Side-chain changes in a nanobody designed against a Mesorhizobium DUF6894 protein

The target was a DUF6894 domain-containing protein from an unclassified Mesorhizobium, possibly just one domain of it. Its sequence: MTRYFFHVDNGTFIPDEDGVDLPDLDAARMEAVRAAGEMINDAKQSFWDHMTPWIMNVTDDQDRLLFTLQFAAKVPSGEARYIPGSSEHETKNPPDGASG

The binder was a 125-residue nanobody with this starting sequence: EVQLLESGGGEVQPGGSLRLSCAASGFTIGYSTTSWYRQAPGKQREWVSTIDVLGRTDYAESVKGRFTISRDNAKNTLYLQMSSLRAEDTAVYYCAKGKGMFAWDIRHEESYGYWGQGTLVTVKP

This is the structural model for those sequences.
Amino acid sequence: MTRYFFHVDNGTFIPDEDGVDLPDLDAARMEAVRAAGEMINDAKQSFWDHMTPWIMNVTDDQDRLLFTLQFAAKVPSGEARYIPGSSEHETKNPPDGASG
Amino acid sequence: EVQLLESGGGEVQPGGSLRLSCAASGFTIGYSTTSWYRQAPGKQREWVSTIDVLGRTDYAESVKGRFTISRDNAKNTLYLQMSSLRAEDTAVYYCAKGKGMFAWDIRHEESYGYWGQGTLVTVKP
Repeated sequence: MTRYFFHVDNGTFIPDEDGVDLPDLDAARMEAVRAAGEMINDAKQSFWDHMTPWIMNVTDDQDRLLFTLQFAAKVPSGEARYIPGSSEHETKNPPDGASG
Repeated sequence: EVQLLESGGGEVQPGGSLRLSCAASGFTIGYSTTSWYRQAPGKQREWVSTIDVLGRTDYAESVKGRFTISRDNAKNTLYLQMSSLRAEDTAVYYCAKGKGMFAWDIRHEESYGYWGQGTLVTVKP
């Protein structure tokens, strides 16, 4: 059992002062995802109102950073087309000028 | 050590008002989910209101519109402003602190690990 701390920063820093005892890092990862999902869902309107990334930093009792979860939205600055199976989306920008 | 100390209870007439306070020590009230519960004689303790770590509030239907939960982070104190009091509001009122940052079911007593000793509110018939 190790005590893990789940610190949240969603534009406001909310440190975990209590922590929770869990058997190992895999358990901490599962708990982090479950808790993040509930907190984000409970604040879904505020998330879109502010567009601030939702961040959870998970530490042990020695303040060692074990991992970070982030939930964020990106809105394209111009027209973008979704290309299935691609890790990037095509952005349609005006040509630099006619060749020639 | 986490401690919660309620105050502000007393006798009032129907339609009257009271403000309850819960002085917290051993933790930062703004980083916790905290709640008010109440217990009338011979009855189970029931949830009244919660304020979560994000400052969002929720109320039992029986008190909605009459009670307001708030906190003062500088004083590390939770409040319950009660107005339009009725005889059925007579109870011992408790403040409670969640077991961790994540209060999965804010209405269930199992979500709370620390409780005050309570303050009595009596609404005279």

The site on the target combined a loop carrying Ile14, Pro15 and the acidic run Asp16, Glu17 and Asp18, a helical face from Glu31 to Ala43, and hydrophobic strand residues including Phe6, Val8, Val20 and Met56. All structures and effects here came from computation, not experiment. Each variant was built on, and compared with, the best design up to that point, called the template. Changes always refer to the binder.

p.Met101Lys rendered the binder less potent in the prediction. In the template, this CDR3 methionine lay against target Val8, Ile14, Pro15 and Asp16. The variant could not be placed reliably, but a charged tip was probably a poor match for that largely nonpolar patch, even with an aspartate nearby.

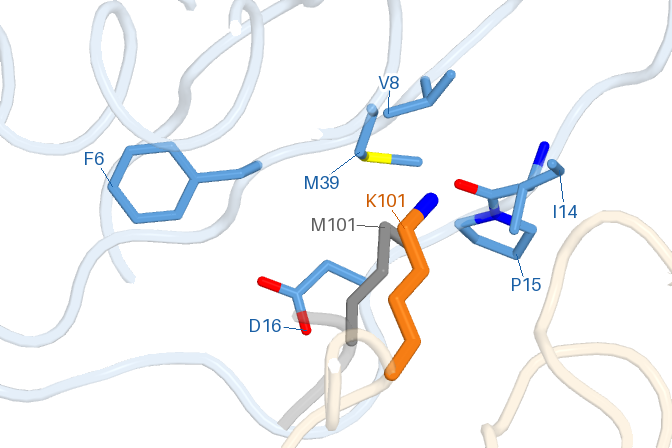
p.Met101Lys overlaid on the template's pose, with the old side chain in gray, the new one in orange, and target residues including Val8, Ile14, Pro15 and Asp16 in blue. Each close-up shows one of several predicted models, with close polar atoms joined by dashes; the text goes by what most predictions agree on, which may be fewer bonds.

As a variant of the template, p.Phe27His + p.Thr28Ile was a weaker predicted binder. In CDR1, Phe27 had only grazed target Glu17, whereas Thr28 had hydrogen-bonded to it through both backbone and side chain. Isoleucine lacks the hydroxyl, a plausible cost, although the variant's pose was uncertain and neither change was tested alone.

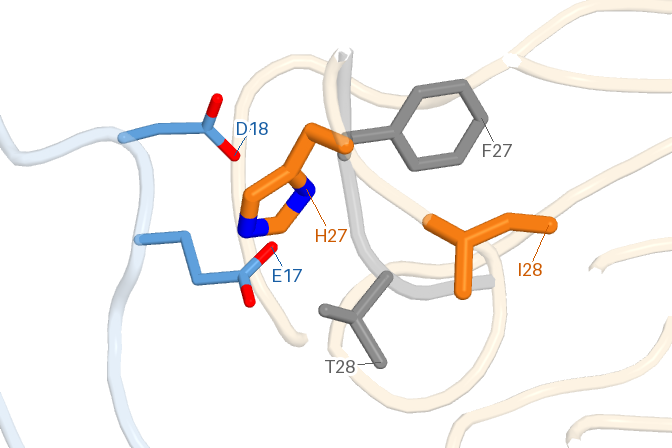
p.Phe27His + p.Thr28Ile overlaid on the template's pose, beside target Glu17 and Asp18.

The p.Val53Leu change hurt modelled binding. Val53, in CDR2, had lightly touched target Ile14 and Met39. Leucine kept the hydrophobic character, so its extra length or different branching may have been the problem, but there was no dependable pose to check.

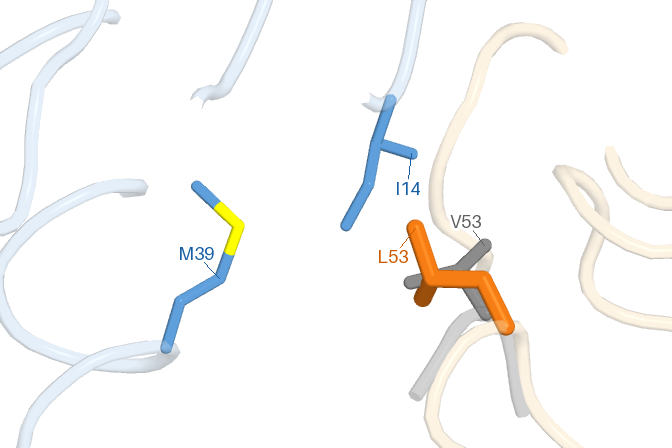
p.Val53Leu with target Ile14 and Met39.

Next came p.Tyr31Gln + p.Lys99Arg. Predicted verdict: loss. Tyr31 in CDR1 had rested on target Ile14, Pro15 and Glu17, while Lys99 in CDR3 had hardly reached target Asp18. The variant found no convincing placement. Losing an aromatic face against the loop seemed the likelier cause, though the arginine could have contributed.

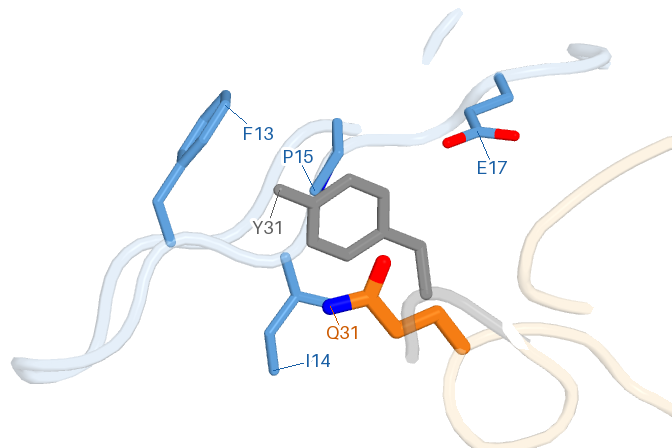
p.Tyr31Gln with target Phe13, Ile14, Pro15 and Glu17.

Then p.Thr28Ile + p.Leu54Phe versus the template: the variant was predicted to bind more weakly. It again removed the hydroxyl that bonded to target Glu17, and it put a ring where CDR2's Leu54 had skimmed target Asn10, Ile14 and Ala43. With the pose unresolved, either change could have been responsible.

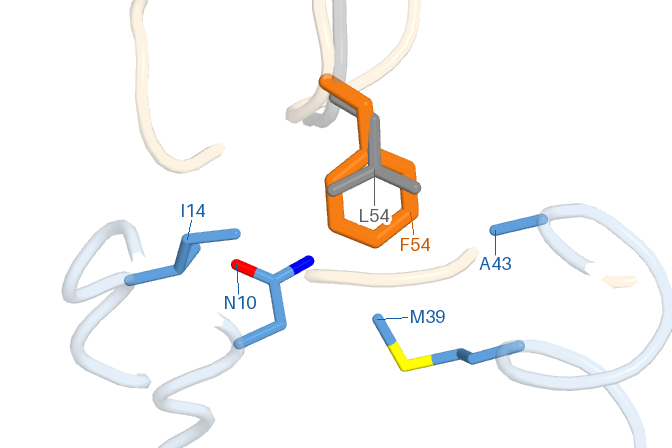
p.Leu54Phe overlaid on the template's pose, near target Asn10, Ile14, Met39 and Ala43.

Per the calculations, p.Val53Met + p.Leu54Phe appeared to compromise binding. Both original CDR2 residues had made only glancing contacts, with target Ile14 common to the two. Light contact did not necessarily mean room for bigger side chains, although crowding remained a guess without a trustworthy pose.

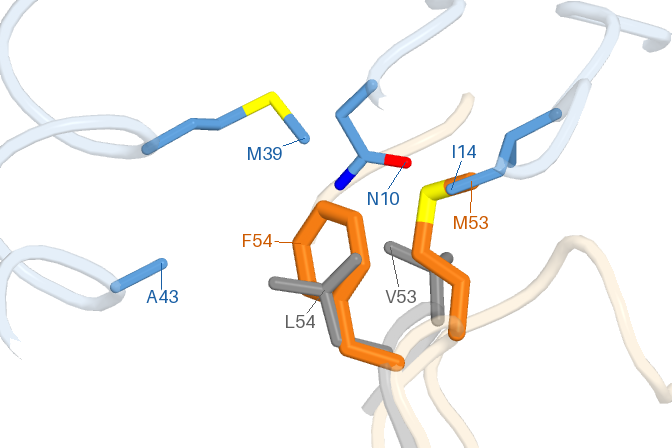
p.Val53Met + p.Leu54Phe overlaid on the template's pose, near target Asn10, Ile14, Met39 and Ala43.

p.Gly100His made the binder more potent in the model. The CDR3 glycine had scarcely met target Asp18, whereas histidine reached target Val20 and packed against it. That added surface apparently outweighed a new close approach between two negative charges, binder Asp52 and target Asp42. This variant replaced the starting design as the template.

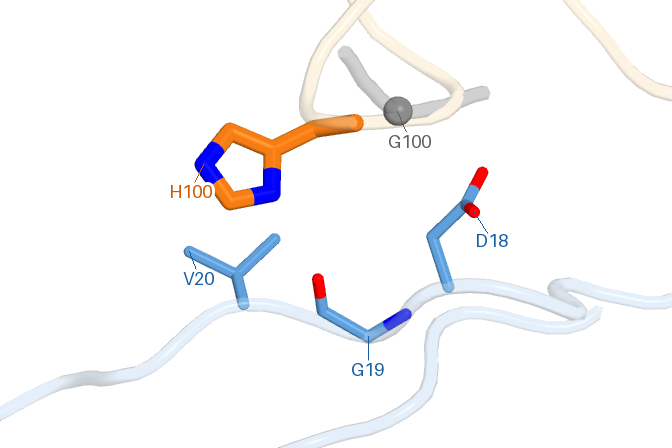
p.Gly100His with target Asp18, Gly19 and Val20.

As a variant of that template, p.Tyr31Trp + p.Phe102Asn was a far weaker predicted binder, with no reliable pose. Phe102 in CDR3 had nestled among target Phe6, Val8, Ala35, Met39 and Met56, a hydrophobic pocket that a small polar amide would fill poorly. The bulkier tryptophan may also have upset the fit on target Ile14, Pro15 and Glu17.

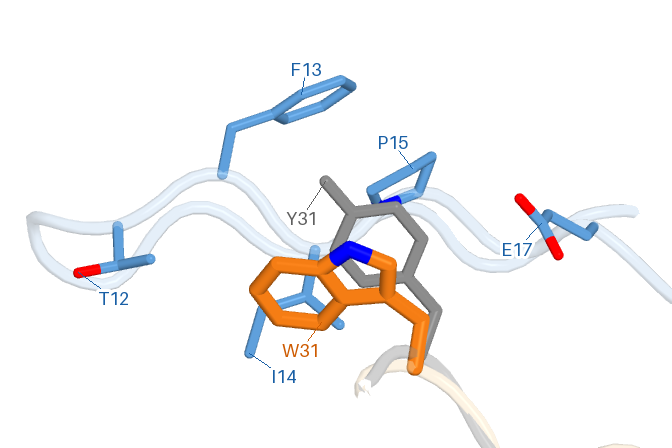
p.Tyr31Trp overlaid on the template's pose, beside target Phe13, Ile14, Pro15 and Glu17.

The p.Met101Thr + p.Phe102Arg changes badly hurt computed binding. Together they shortened the side chain covering target Val8, Ile14 and Asp16 and swapped the pocket-filling ring for a charge. No firm pose emerged, presumably because CDR3 had lost much of its hydrophobic grip.

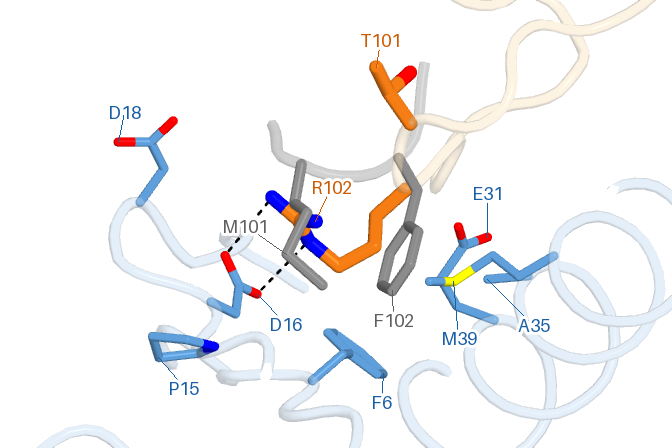
p.Met101Thr + p.Phe102Arg with target residues including Phe6, Asp16, Ala35 and Met39.

Next was p.Ala103Val. Predicted verdict: gain. The CDR3 alanine had just brushed target Glu38, and valine made no lasting target contact at all. Its binder neighbor Trp104, however, gained packing against target Ala35 and Glu38. The effect was probably indirect, with the beta-branched valine favoring a loop shape that presented the tryptophan better. Val103 was carried forward.

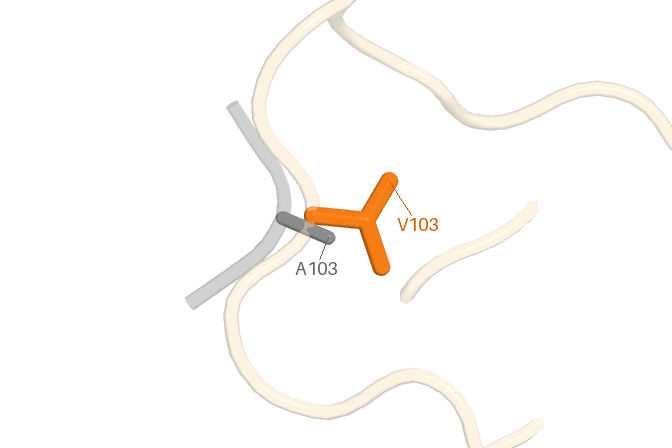
p.Ala103Val, with no target residue near enough to be drawn.

Then p.Tyr31Gln + p.Arg56Lys versus the template: the variant was predicted to bind far more weakly. The ring on target Ile14, Pro15 and Glu17 was gone again, as was the CDR2 arginine that had packed against target Asp42 and formed a salt bridge with it. Lysine keeps the charge but has less reach and no flat guanidinium group. The pose was uncertain, and the two effects could not be separated.

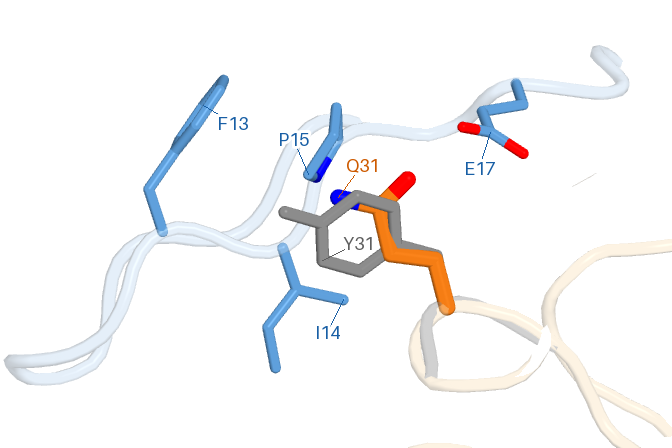
p.Tyr31Gln overlaid on the template's pose, beside target Phe13, Ile14, Pro15 and Glu17.

According to the model, p.Asp52Asn + p.Trp104Arg appeared to boost binding. Asp52 in CDR2 had held no steady contact, while neutral asparagine hydrogen-bonded to target Asp42. In CDR3, Trp104 had hydrogen-bonded to target Glu31 and lain against Arg34, Ala35 and Glu38. Arginine formed a salt bridge with target Glu31 and kept only the packing on Arg34, close to that residue's like charge. Both changes plausibly suited the acidic helix, and they entered the template together.

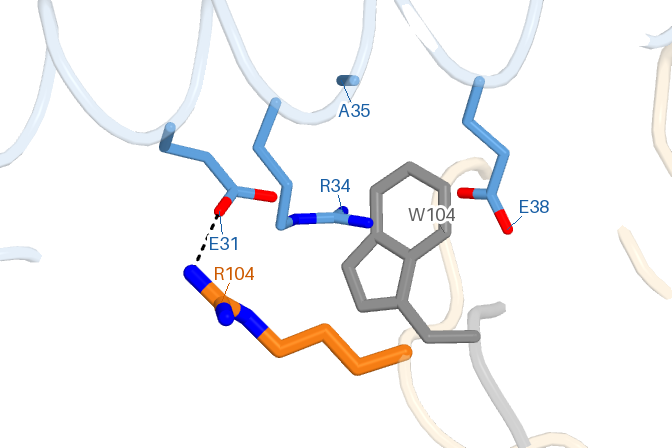
p.Trp104Arg with target Glu31, Arg34, Ala35 and Glu38.

p.Lys97Asn left the binder less potent in the prediction. The CDR3 lysine had formed a salt bridge with target Asp18, and the shorter, uncharged asparagine made no persistent contact. As a single change, this was fairly direct evidence that the ion pair mattered in the model.

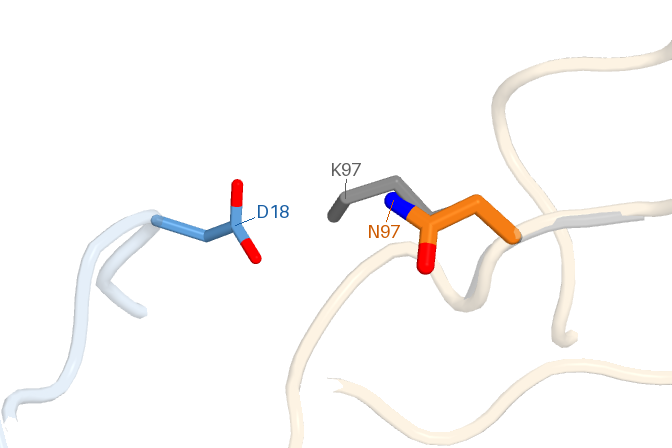
p.Lys97Asn with target Asp18.

As a variant of the template, p.Tyr31Phe + p.Leu54Pro was a stronger predicted binder. Phenylalanine kept the contacts with target Ile14, Pro15 and Glu17, suggesting that the tyrosine hydroxyl was dispensable. Leucine had by now settled on target Met39, and proline covered both Met39 and Asp42, while binder Val53 gained packing on target Ile14. Proline may have held CDR2 in a useful shape, but neither change was isolated. Both were kept.

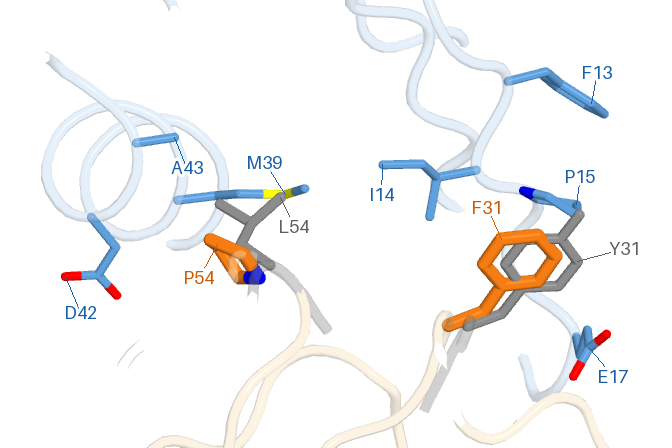
p.Tyr31Phe + p.Leu54Pro with target residues including Ile14, Pro15, Glu17, Met39 and Asp42.

The p.Pro54Arg change severely hurt predicted binding. Arginine still touched target Met39 and Asp42 and added Ala43, but it formed no salt bridge, and binder Val53 lost its packing on target Ile14. The contacts alone hardly explained so large a drop, which may have reflected the loss of proline's backbone constraint.

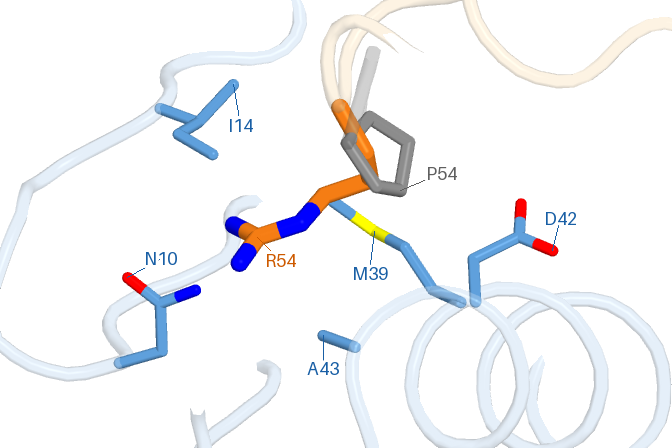
p.Pro54Arg with target Asn10, Ile14, Met39, Asp42 and Ala43.

Next came p.Thr28Lys + p.Pro54Asn. Predicted verdict: loss. Lysine kept the backbone hydrogen bond to target Glu17 but traded the side-chain bond for packing. Asparagine retained proline's contacts and added hydrogen bonds to target Asp42 and the Met39 backbone, yet binder Val53 again slipped off target Ile14. The new bonds apparently did not repay what the pair gave up.

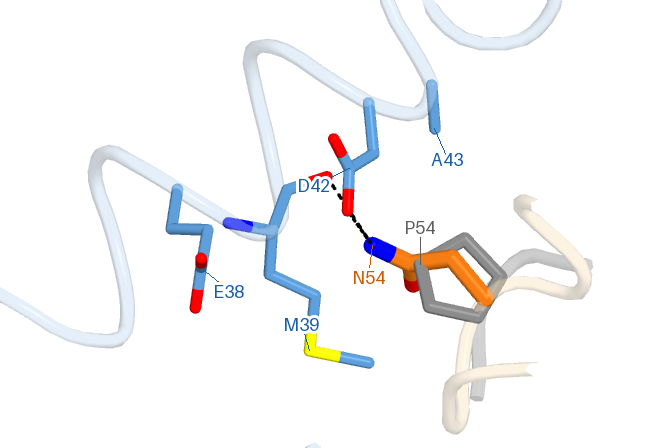
p.Pro54Asn with target Glu38, Met39, Asp42 and Ala43.

Then p.Phe102Tyr versus the template: the variant was predicted to bind more weakly. Phenylalanine had sat against target Ala35, Met39 and Met56, whereas tyrosine lay on Glu38 and Met39 and hydrogen-bonded to Asp42. Binder His100 also lost its hydrogen bond to target Asp16 and its packing on Asp16 and Gly19. The hydroxyl probably drew the ring out of the pocket toward a polar partner, disturbing the rest of CDR3.

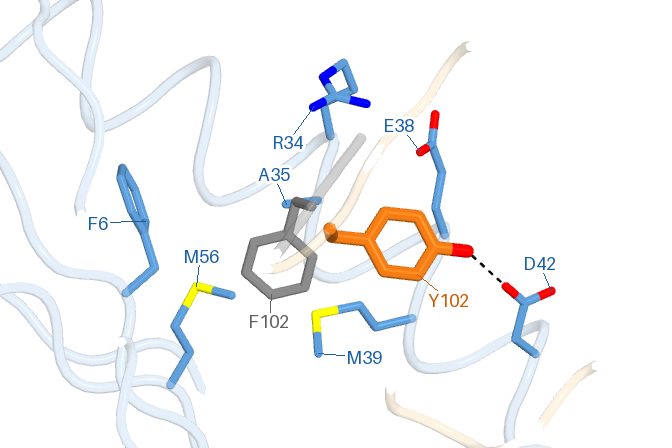
p.Phe102Tyr with target residues including Ala35, Glu38, Met39, Asp42 and Met56.

The best design overall carried p.Tyr31Phe + p.Asp52Asn + p.Leu54Pro + p.Gly100His + p.Ala103Val + p.Trp104Arg. It ranked far above the start in predicted binding, and its interface was modelled with confidence. Its sequence: EVQLLESGGGEVQPGGSLRLSCAASGFTIGFSTTSWYRQAPGKQREWVSTINVPGRTDYAESVKGRFTISRDNAKNTLYLQMSSLRAEDTAVYYCAKGKHMFVRDIRHEESYGYWGQGTLVTVKP

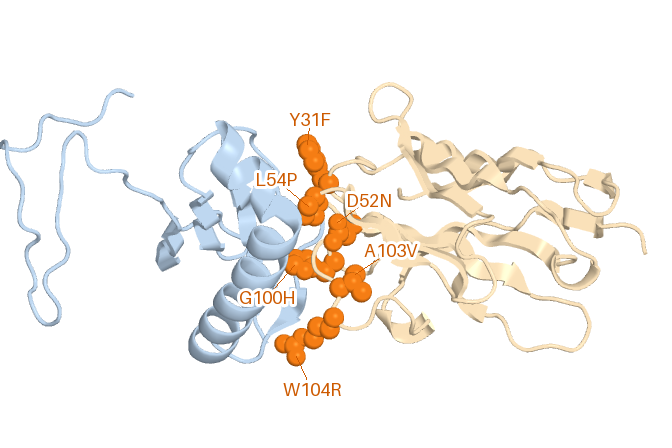
The whole final complex, with the target in pale blue, the binder in pale orange, and side chains that differ from the start as orange spheres.

Taken together, the predictions favored a hydrophobic center surrounded by partners for the target's acidic residues. At the center, binder position 102 did best as phenylalanine against target Ala35, Met39 and Met56, with methionine beside it at 101. A phenyl ring at binder position 31 suited target Ile14 and Pro15. Around these, the favored binder-to-target pairs were Thr28 with Glu17, Lys97 with Asp18, His100 with Asp16 and Val20, Asn52 and Arg56 with Asp42, and Arg104 with Glu31, although several were tested only in combination. Binder Val53, Pro54 and Val103 were also preferred, the last two perhaps for the loop shapes they supported.

The predictions argued against polar or charged replacements at binder positions 101 and 102, even a single added hydroxyl at 102, and against larger side chains at 53, removing the charge at 97, or giving up proline at 54. Variants lacking the hydroxyl at 28 or the ring at 31 also fared worse, always alongside another change. Extra hydrogen bonds were not favored when existing packing was lost with them.